Designing a nanobody against a DUF493 protein

The target is a small DUF493 domain-containing protein from Reichenbachiellaceae.

Target sequence: MSWDEKAFVEKLEGTHDFPDNYTFKFIVKPEHQPKVEALLPGAEIKLKPSSGNKYVSITLNQKMNSSQEVVEVYKQANKIEGIIAL

Starting nanobody: QVQLVESGGGLVQPGGSLRLSCAASGFTFSDYNMNWVRQPPGKGLEWVSDIGFIMGKTTYADSVEGRFTIIRDNDKKMVYLQMTSLKTEDTAVYYCARGRDNDDVIDPLSYLDYEGQGTQVTVSS

The predicted pose of the binder on its target:
């Protein structure tokens, strides 16, 4: 079943009043960390590496101007191999 | 109450195929990442695959990449795992799991909720 972008936008607008802070959380292999950070160069970043450094959890917090801007970040994130968005 | 009911397991020979199903209820299915994990005999849980609710992105453990396909059906509230080229090391109880967001998330296993009894897959010649 394909993803319903419009339903996701409706949910974003129901839980946020843009411009608003938005928190992105991703899990990737460590070699992809720079690609995730590049999604939002000015964001507040928190990193939690897994034991053995097999994965890293990356939290990005930034003021977003619209729901469309949030969706665009997810579209770019989806191009990163093995990324899990939370 | 959240319910996840796995089915479709069985005995299969190496090289064979099997499709697992997971019926979900008690939550807004389309808002959650869904996962398969497995527990081989005498071993701990092993993450197998994730399918995202945002854009439907699929991800796989290295050990199953290219052989397994995770599929979701939001209308039917179902998750599937299509398994091919099965190996004896794929023998395990397979569980469907719902992803959750919390501050303890550091890897694919740490963010999962488990509610089902699992379904046994046995790959044996």
């Amino acid at each position: 079943m394909s993803w319903d972008e419009k339903a996701f936008v409706e949910k974003l607008e129901g839980t946020h009043d843009f411009p608003d802070n938005y928190t992105f959380k991703f899990i990737v292999k460590p070699e992809h960390q720079p690609k995730v950070e590049a999604l939002l160069p000015g964001a507040e970043i928190k990193l939690k590496p897994s034991s053995g450094n097999k994965y890293v959890s990356i939290t990005l917090n930034q003021k977003m101007n619209s729901s469309q801007e949030v969706v665009e970040v997810y579209k770019q994130a989806n191009k990163i191999e093995g990324i899990i968005a939370l | 109450q959240v319910q996840l009911v796995e089915s479709g397991g069985g005995l299969v020979q190496p090289g064979g195929s099997l499709r697992l199903s997971c019926a979900a209820s008690g939550f807004t299915f389309s808002d959650y990442n869904m996962n398969w994990v497995r527990q081989p005999p005498g071993k701990g849980l092993e993450w197998v695959s994730d399918i995202g609710f945002i854009m439907g992105k699929t991800t796989y453990a290295d050990s199953v990449e290219g052989r397994f396909t995770i599929i979701r059906d939001n209308d039917k509230k179902m998750v599937y795992l299509q398994m091919t080229s099965l190996k004896t090391e794929d023998t395990a109880v397979y569980y469907c799991a719902r992803g959750r967001d919390n501050d303890d998330v550091i890897d694919p296993l740490s963010y999962l909720d488990y509610e089902g009894q699992g379904t046994q897959v046995t790959v044996s010649s």

The site on the target spans a helical region around F8, Y74 and N78, with W3 nearby, strands bearing K25, I27 and K48, and a tail ending in I84, A85 and L86. Residues are numbered sequentially along each chain, without an antibody numbering scheme. All structures and outcomes here are computed rather than measured, so a higher rank means a better predicted interface.

1. Binder M55 rests against target W3, Y74, K75 and N78. What happens when M55E puts a negative charge there? Result: the mutant ranks higher than the start and becomes the current lead. E55 still touches W3 and K75 and now hydrogen-bonds to N78, while binder I54, K57 and T59 gain contacts nearby. Glutamate probably suits this spot because its stem can pack while its tip meets polar and positively charged neighbours.

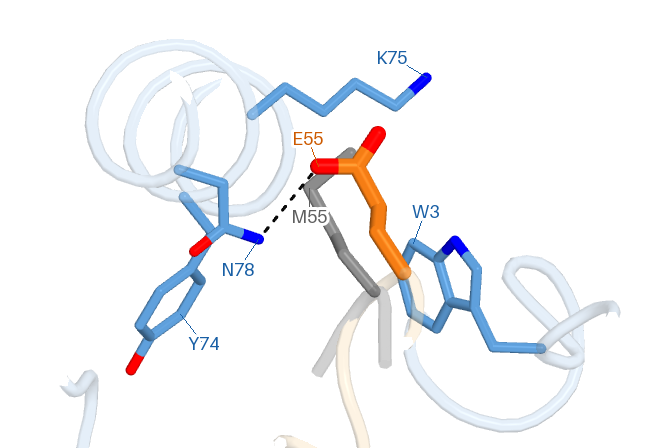
M55E, with the old side chain in gray, the new one in orange and target W3, Y74, K75 and N78 in blue. The close-ups each come from a single predicted structure, whose polar contacts are dashed; the discussion ignores those that don't recur across predictions.

2. Binder D101 forms a salt bridge with target K25 and touches L86, while binder Y111 lies against target I84 and L86. How does D101I+Y111L fare? Result: it ranks far lower than the current lead. I101 finds no stable partner, and L111 keeps only L86. Losing the charge pair is a plausible cause, but the smaller side chain at 111 may share the blame.

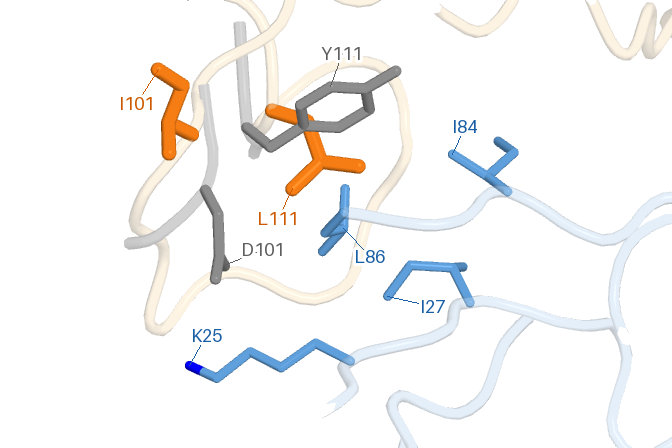
D101I+Y111L with target K25, I27, I84 and L86.

3. Binder N102 makes a backbone hydrogen bond to target K25. What does N102E do beside this lysine? Result: the rank falls far lower. E102 only grazes K25, and binder D101 stops packing against it. An opposite charge helps only if it is well placed, and this one seems to disturb the loop that meets the lysine.

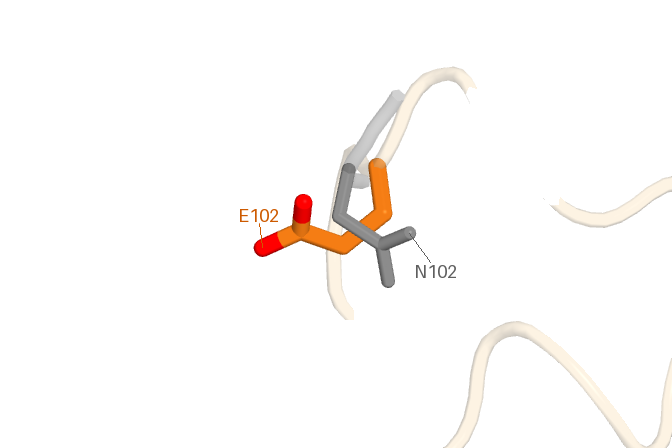
N102E, with no target residue near enough to be drawn.

4. Binder D31 has a salt bridge with target K11, and binder N102 has its backbone bond to target K25. Where does D31W+N102D land? Result: lower than the current lead. W31 leans on K11 without the charge pairing, D102 has no lasting contact, and binder D101 loses packing. Both acids tried at 102 thus accompany a loosened loop, though the tryptophan's part in this outcome cannot be separated.

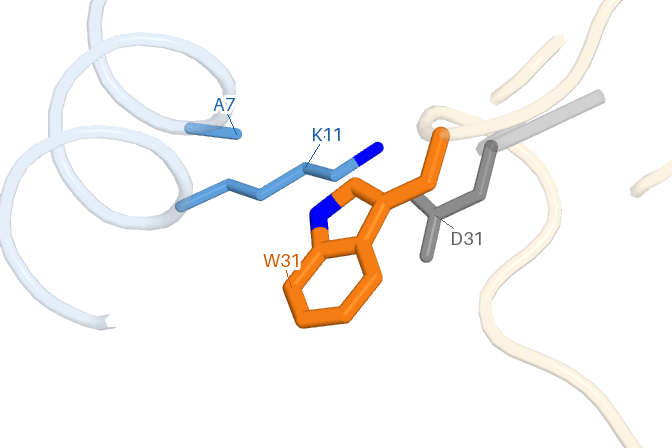
D31W with target A7 and K11.

5. Binder E55 touches target W3 and K75 and hydrogen-bonds to N78. What if E55D keeps the charge on a side chain one carbon shorter? Result: this mutant ranks far lower, and the prediction cannot place it on the target with confidence. Charge alone is evidently insufficient. Reach may matter, since the longer methionine and glutamate both pack here.

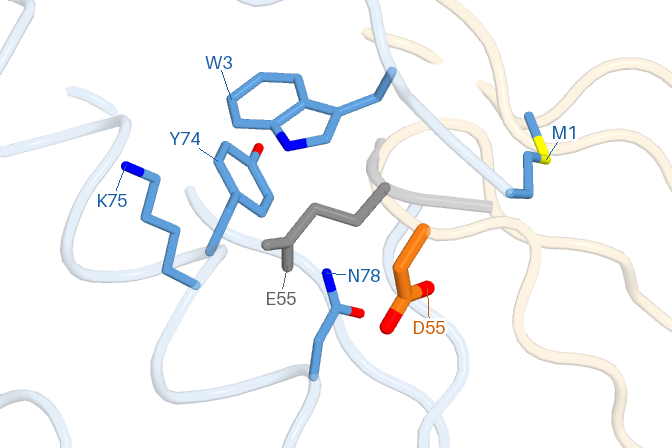
E55D with target M1, W3, Y74, K75 and N78.

6. Binder F53 sits against target F8. How does the interface respond to F53E, an acid in place of a ring? Result: it ranks far lower, with no reliable binding arrangement to inspect. A likely explanation is that glutamate gives up aromatic packing and is costly to bury against a nonpolar surface.

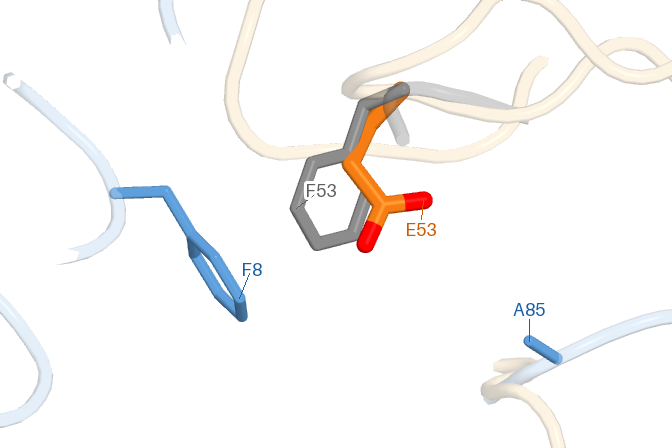
F53E laid onto the current lead's pose, with target F8 and A85.

7. Binder N33 hydrogen-bonds to the backbone of target A85. What comes of N33F? Result: a far lower rank, and the nanobody's position becomes uncertain. The phenylalanine side chain cannot make that hydrogen bond, and its bulk may also crowd the target's tail.

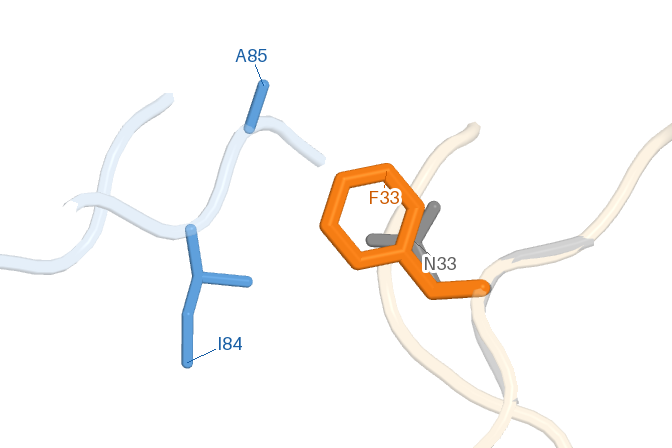
N33F laid onto the current lead's pose, with target I84 and A85.

8. Binder I54 nestles among target W3, F8 and Y74, with a backbone hydrogen bond to N78, and binder T59 lies along target G82, I83 and I84. What should we expect from I54K+T59W? Result: the pair ranks far lower and yields no trustworthy complex. A charge among aromatic rings could be responsible, as could a large ring pressed against the tail, or both.

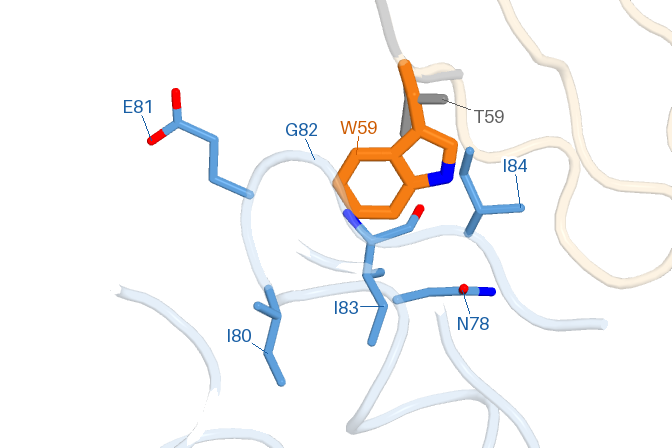
T59W laid onto the current lead's pose, with target N78 and I80 through I84.

9. Binder D107 touches target Y55. How does the smaller, neutral side chain of D107S compare? Result: it ranks far lower, and no dependable placement emerges. The contact with Y55 hardly explains so large an effect. Aspartate may help shape the binder's long loop, but that is conjecture.

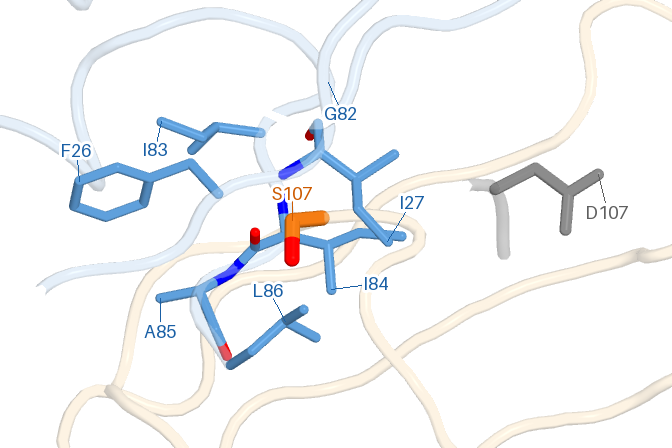
D107S laid onto the current lead's pose, with target F26, I27 and G82 through L86.

10. Binder D50 lies against the nonpolar target I84. What happens when D50I makes both partners nonpolar? Result: the mutant ranks far lower. I50 still meets I84, but binder T59 loses target I83, and binder D101 loses its packing on target K25 and L86. The branched side chain may shift how the nanobody sits, at a cost elsewhere in the interface.

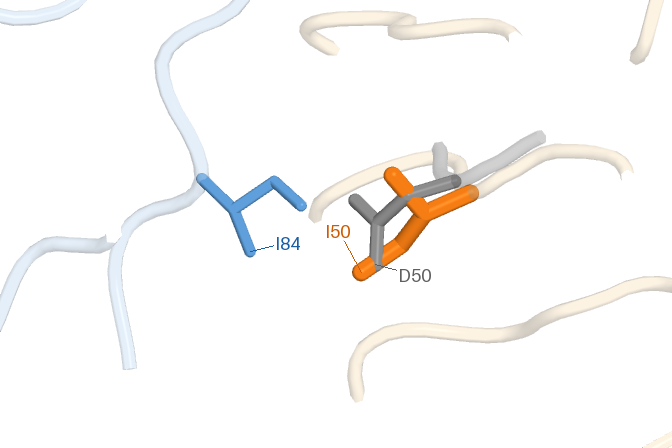
D50I with target I84.

11. Binder I54 contacts target W3, F8 and Y74 and makes a backbone bond to N78. What does the larger ring of I54F do here? Result: it ranks higher, and the current lead now carries I54F+M55E. F54 keeps those contacts and extends to target V71 and K75, while binder F53 gains target Y74 and L86. Binder E55, K57 and T59 give up some contact, but fuller packing of this aromatic patch seems to outweigh that.

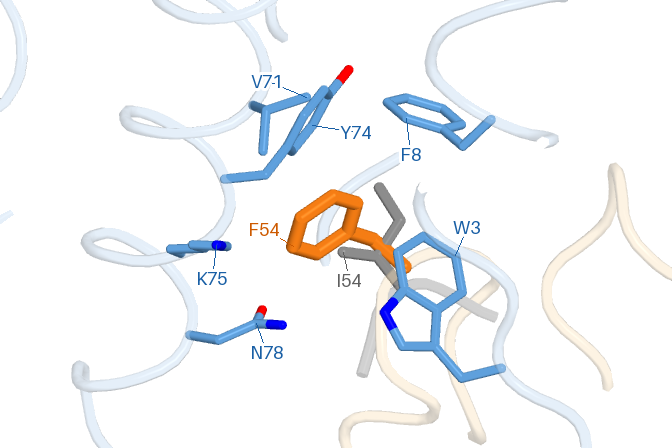
I54F with target W3, F8, V71, Y74, K75 and N78.

12. Binder D50 still touches target I84 in the current lead. How does a flexible nonpolar side chain, D50M, fare? Result: it ranks lower. M50 holds on to I84, but binder W47 and T59 both lose it, and the salt bridge from binder D62 to target K29 disappears. Both nonpolar replacements cost contacts elsewhere, which suggests that the compact, polar aspartate lets its neighbours settle better.

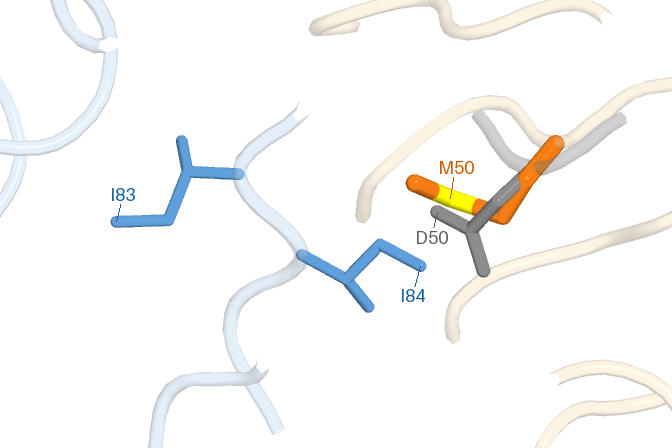
D50M with target I83 and I84.

13. Binder V105 packs against target I27 and L86 and makes a backbone hydrogen bond to target S57. What follows from V105Y? Result: the rank is about level, and the current lead keeps its valine. Y105 has no consistent contact and binder D101 loses packing, while binder F53 gains target A85. These contacts do not explain why the rank holds.

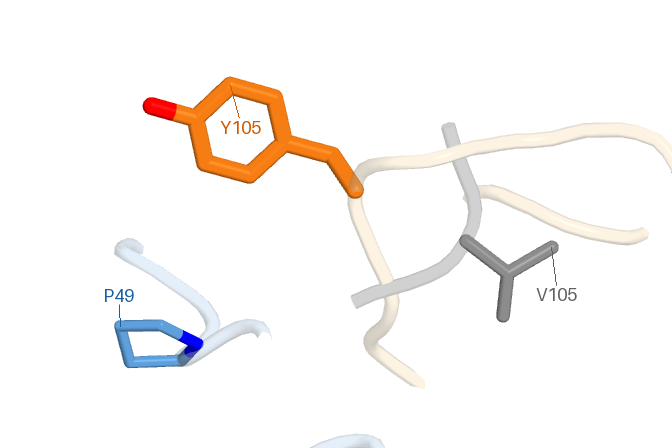
V105Y with target P49, the earlier binder laid onto the mutant's pose.

14. Binder K57 lies against target N78 and hydrogen-bonds to its backbone. Where does the shorter K57T place? Result: lower than the current lead. T57 still touches and hydrogen-bonds to N78, though no longer to its backbone, and binder V105 gains target K25. Lysine's long reach and positive tip may be better matched to the backbone oxygens at the end of this helix.

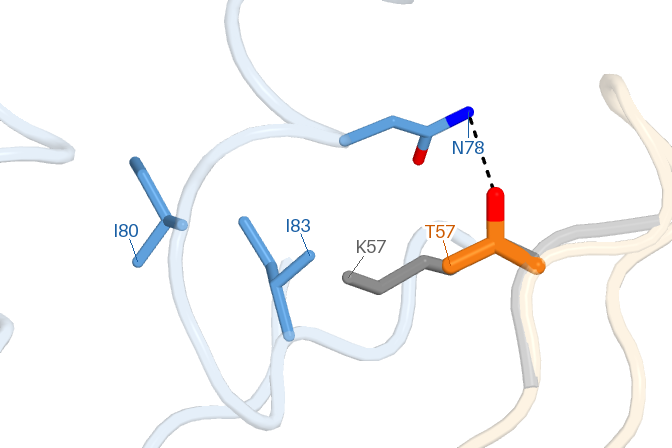
K57T with target N78, I80 and I83.

15. Binder P108 rests on target Y55 and I84. What does P108R bring by trading a rigid ring for a long, charged chain? Result: the mutant ranks lower. R108 touches and hydrogen-bonds to Y55 but leaves I84, as do binder W47 and T59, and binder D62 loses its salt bridge. Gains elsewhere, including a salt bridge from binder D103 to target K25, apparently cannot make up for uncovering I84.

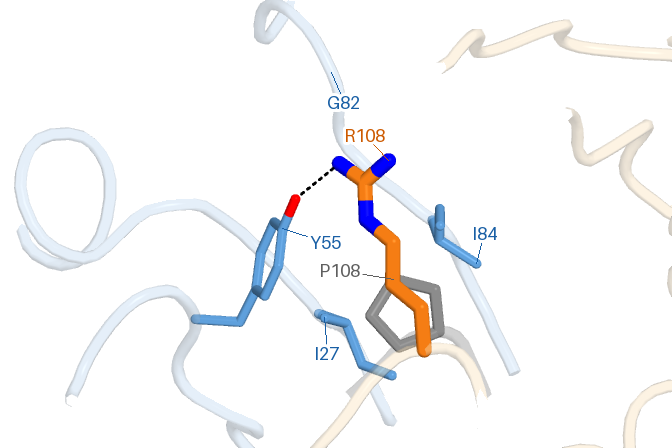
P108R with target I27, Y55, G82 and I84.

16. Binder D31 touches target K11 and forms a salt bridge with it, and binder I106 lies against target K48 and S50. How does D31L+I106Q compare? Result: it ranks higher, and both changes join the current lead. L31 packs against target A7 and F8, binder S30 gains a hydrogen bond to target D4, and Q106 keeps isoleucine's partners. Binder K57 regains a bond to the backbone of target I80, while binder F53 and F54 shed some packing and E55 loses its bond to target N78. The new contacts around position 31 are a tempting explanation, but neither change is tested alone.

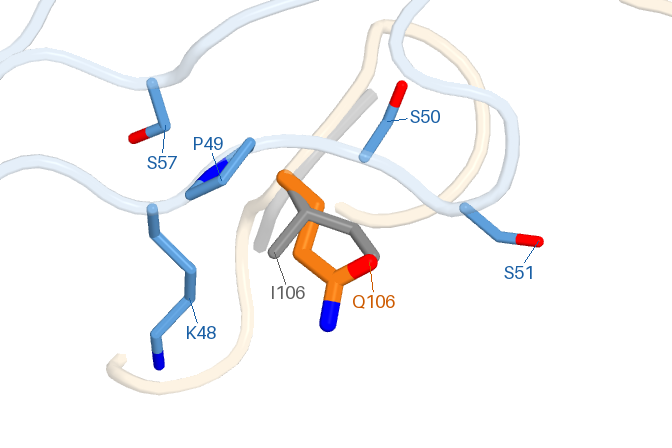
I106Q with target K48, P49, S50, S51 and S57.

17. Binder F53 now touches target F8 and Y74. What if F53V keeps the position nonpolar but makes it smaller? Result: the rank is lower. V53 reaches only F8, binder S30 loses target D4, and binder L31 loses F8, although binder F54 regains it. Binder E65 also comes close to the like-charged target E81. Valine is probably too small to span the patch as the ring does.

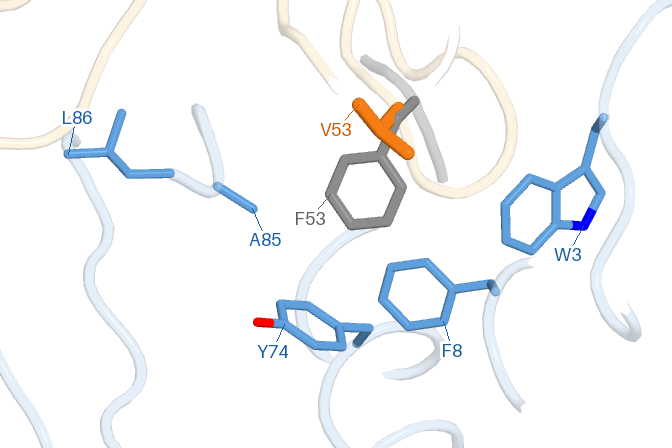
F53V with target W3, F8, Y74, A85 and L86.

18. With binder F53 on target F8 and Y74, and binder Q106 on target K48 and S50, what does F53S+Q106L do? Result: it ranks far lower. S53 merely brushes target W3, and L106 keeps only K48. Binder S30 and L31 lose the same contacts as with F53V, despite new hydrogen bonds elsewhere. The other mutants at 53 point to the missing ring as a likely cause, though Q106L may contribute.

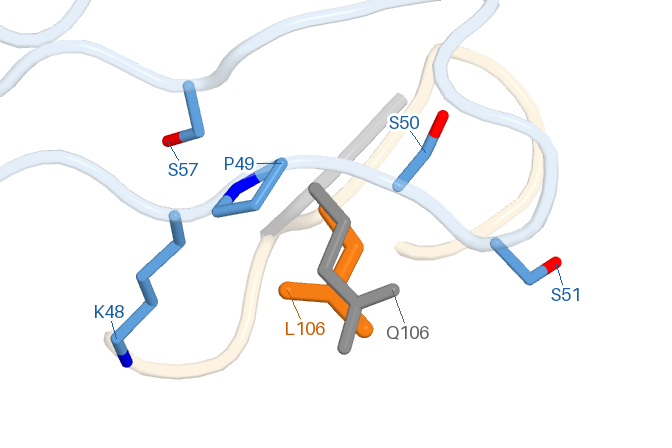
Q106L with target K48, P49, S50, S51 and S57.

The best design overall is mutant 16, which carries D31L+I54F+M55E+I106Q. It ranks far higher than the start, and its interface is predicted with confidence.

Final sequence: QVQLVESGGGLVQPGGSLRLSCAASGFTFSLYNMNWVRQPPGKGLEWVSDIGFFEGKTTYADSVEGRFTIIRDNDKKMVYLQMTSLKTEDTAVYYCARGRDNDDVQDPLSYLDYEGQGTQVTVSS

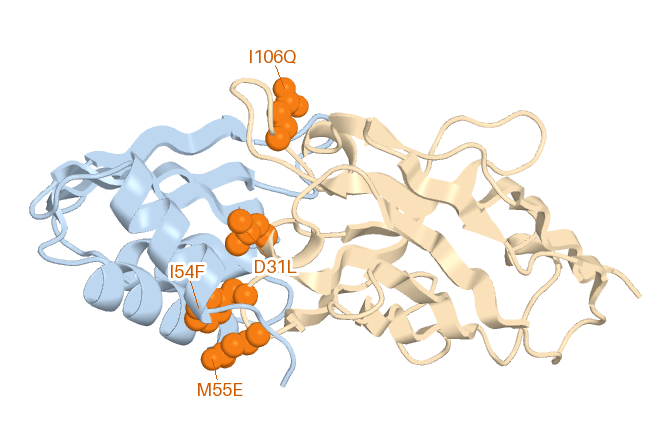
The whole final complex, with the target in pale blue, the binder in pale orange and the side chains that differ from the start as orange spheres.

What, then, does this target want from a binder? The predictions favor aromatic rings at binder positions 53 and 54, covering the patch formed by target W3, F8, V71 and Y74. Beside them, they prefer glutamate at 55 and lysine at 57, both long side chains with charged tips. Leucine at 31 and glutamine at 106 are favored as a pair.

Along the target's tail, the predictions favor binder N33 for its hydrogen bond to the backbone of A85, and binder W47, D50, T59, P108 and Y111 gathered around I84. On the strands, they favor leaving binder D101 and N102 against target K25, with binder D107 kept beside nearby target Y55. Binder position 105 appears more tolerant, at least of tyrosine.

The modelled outcomes argue against shrinking or charging position 53, shortening 55 or 57, and placing a bulky ring at 33, a nonpolar side chain at 50, an acid at 102, serine at 107 or arginine at 108. Several of these look like good matches for the nearest target residue, so judge each change by what it does to its neighbours' contacts as well as its own.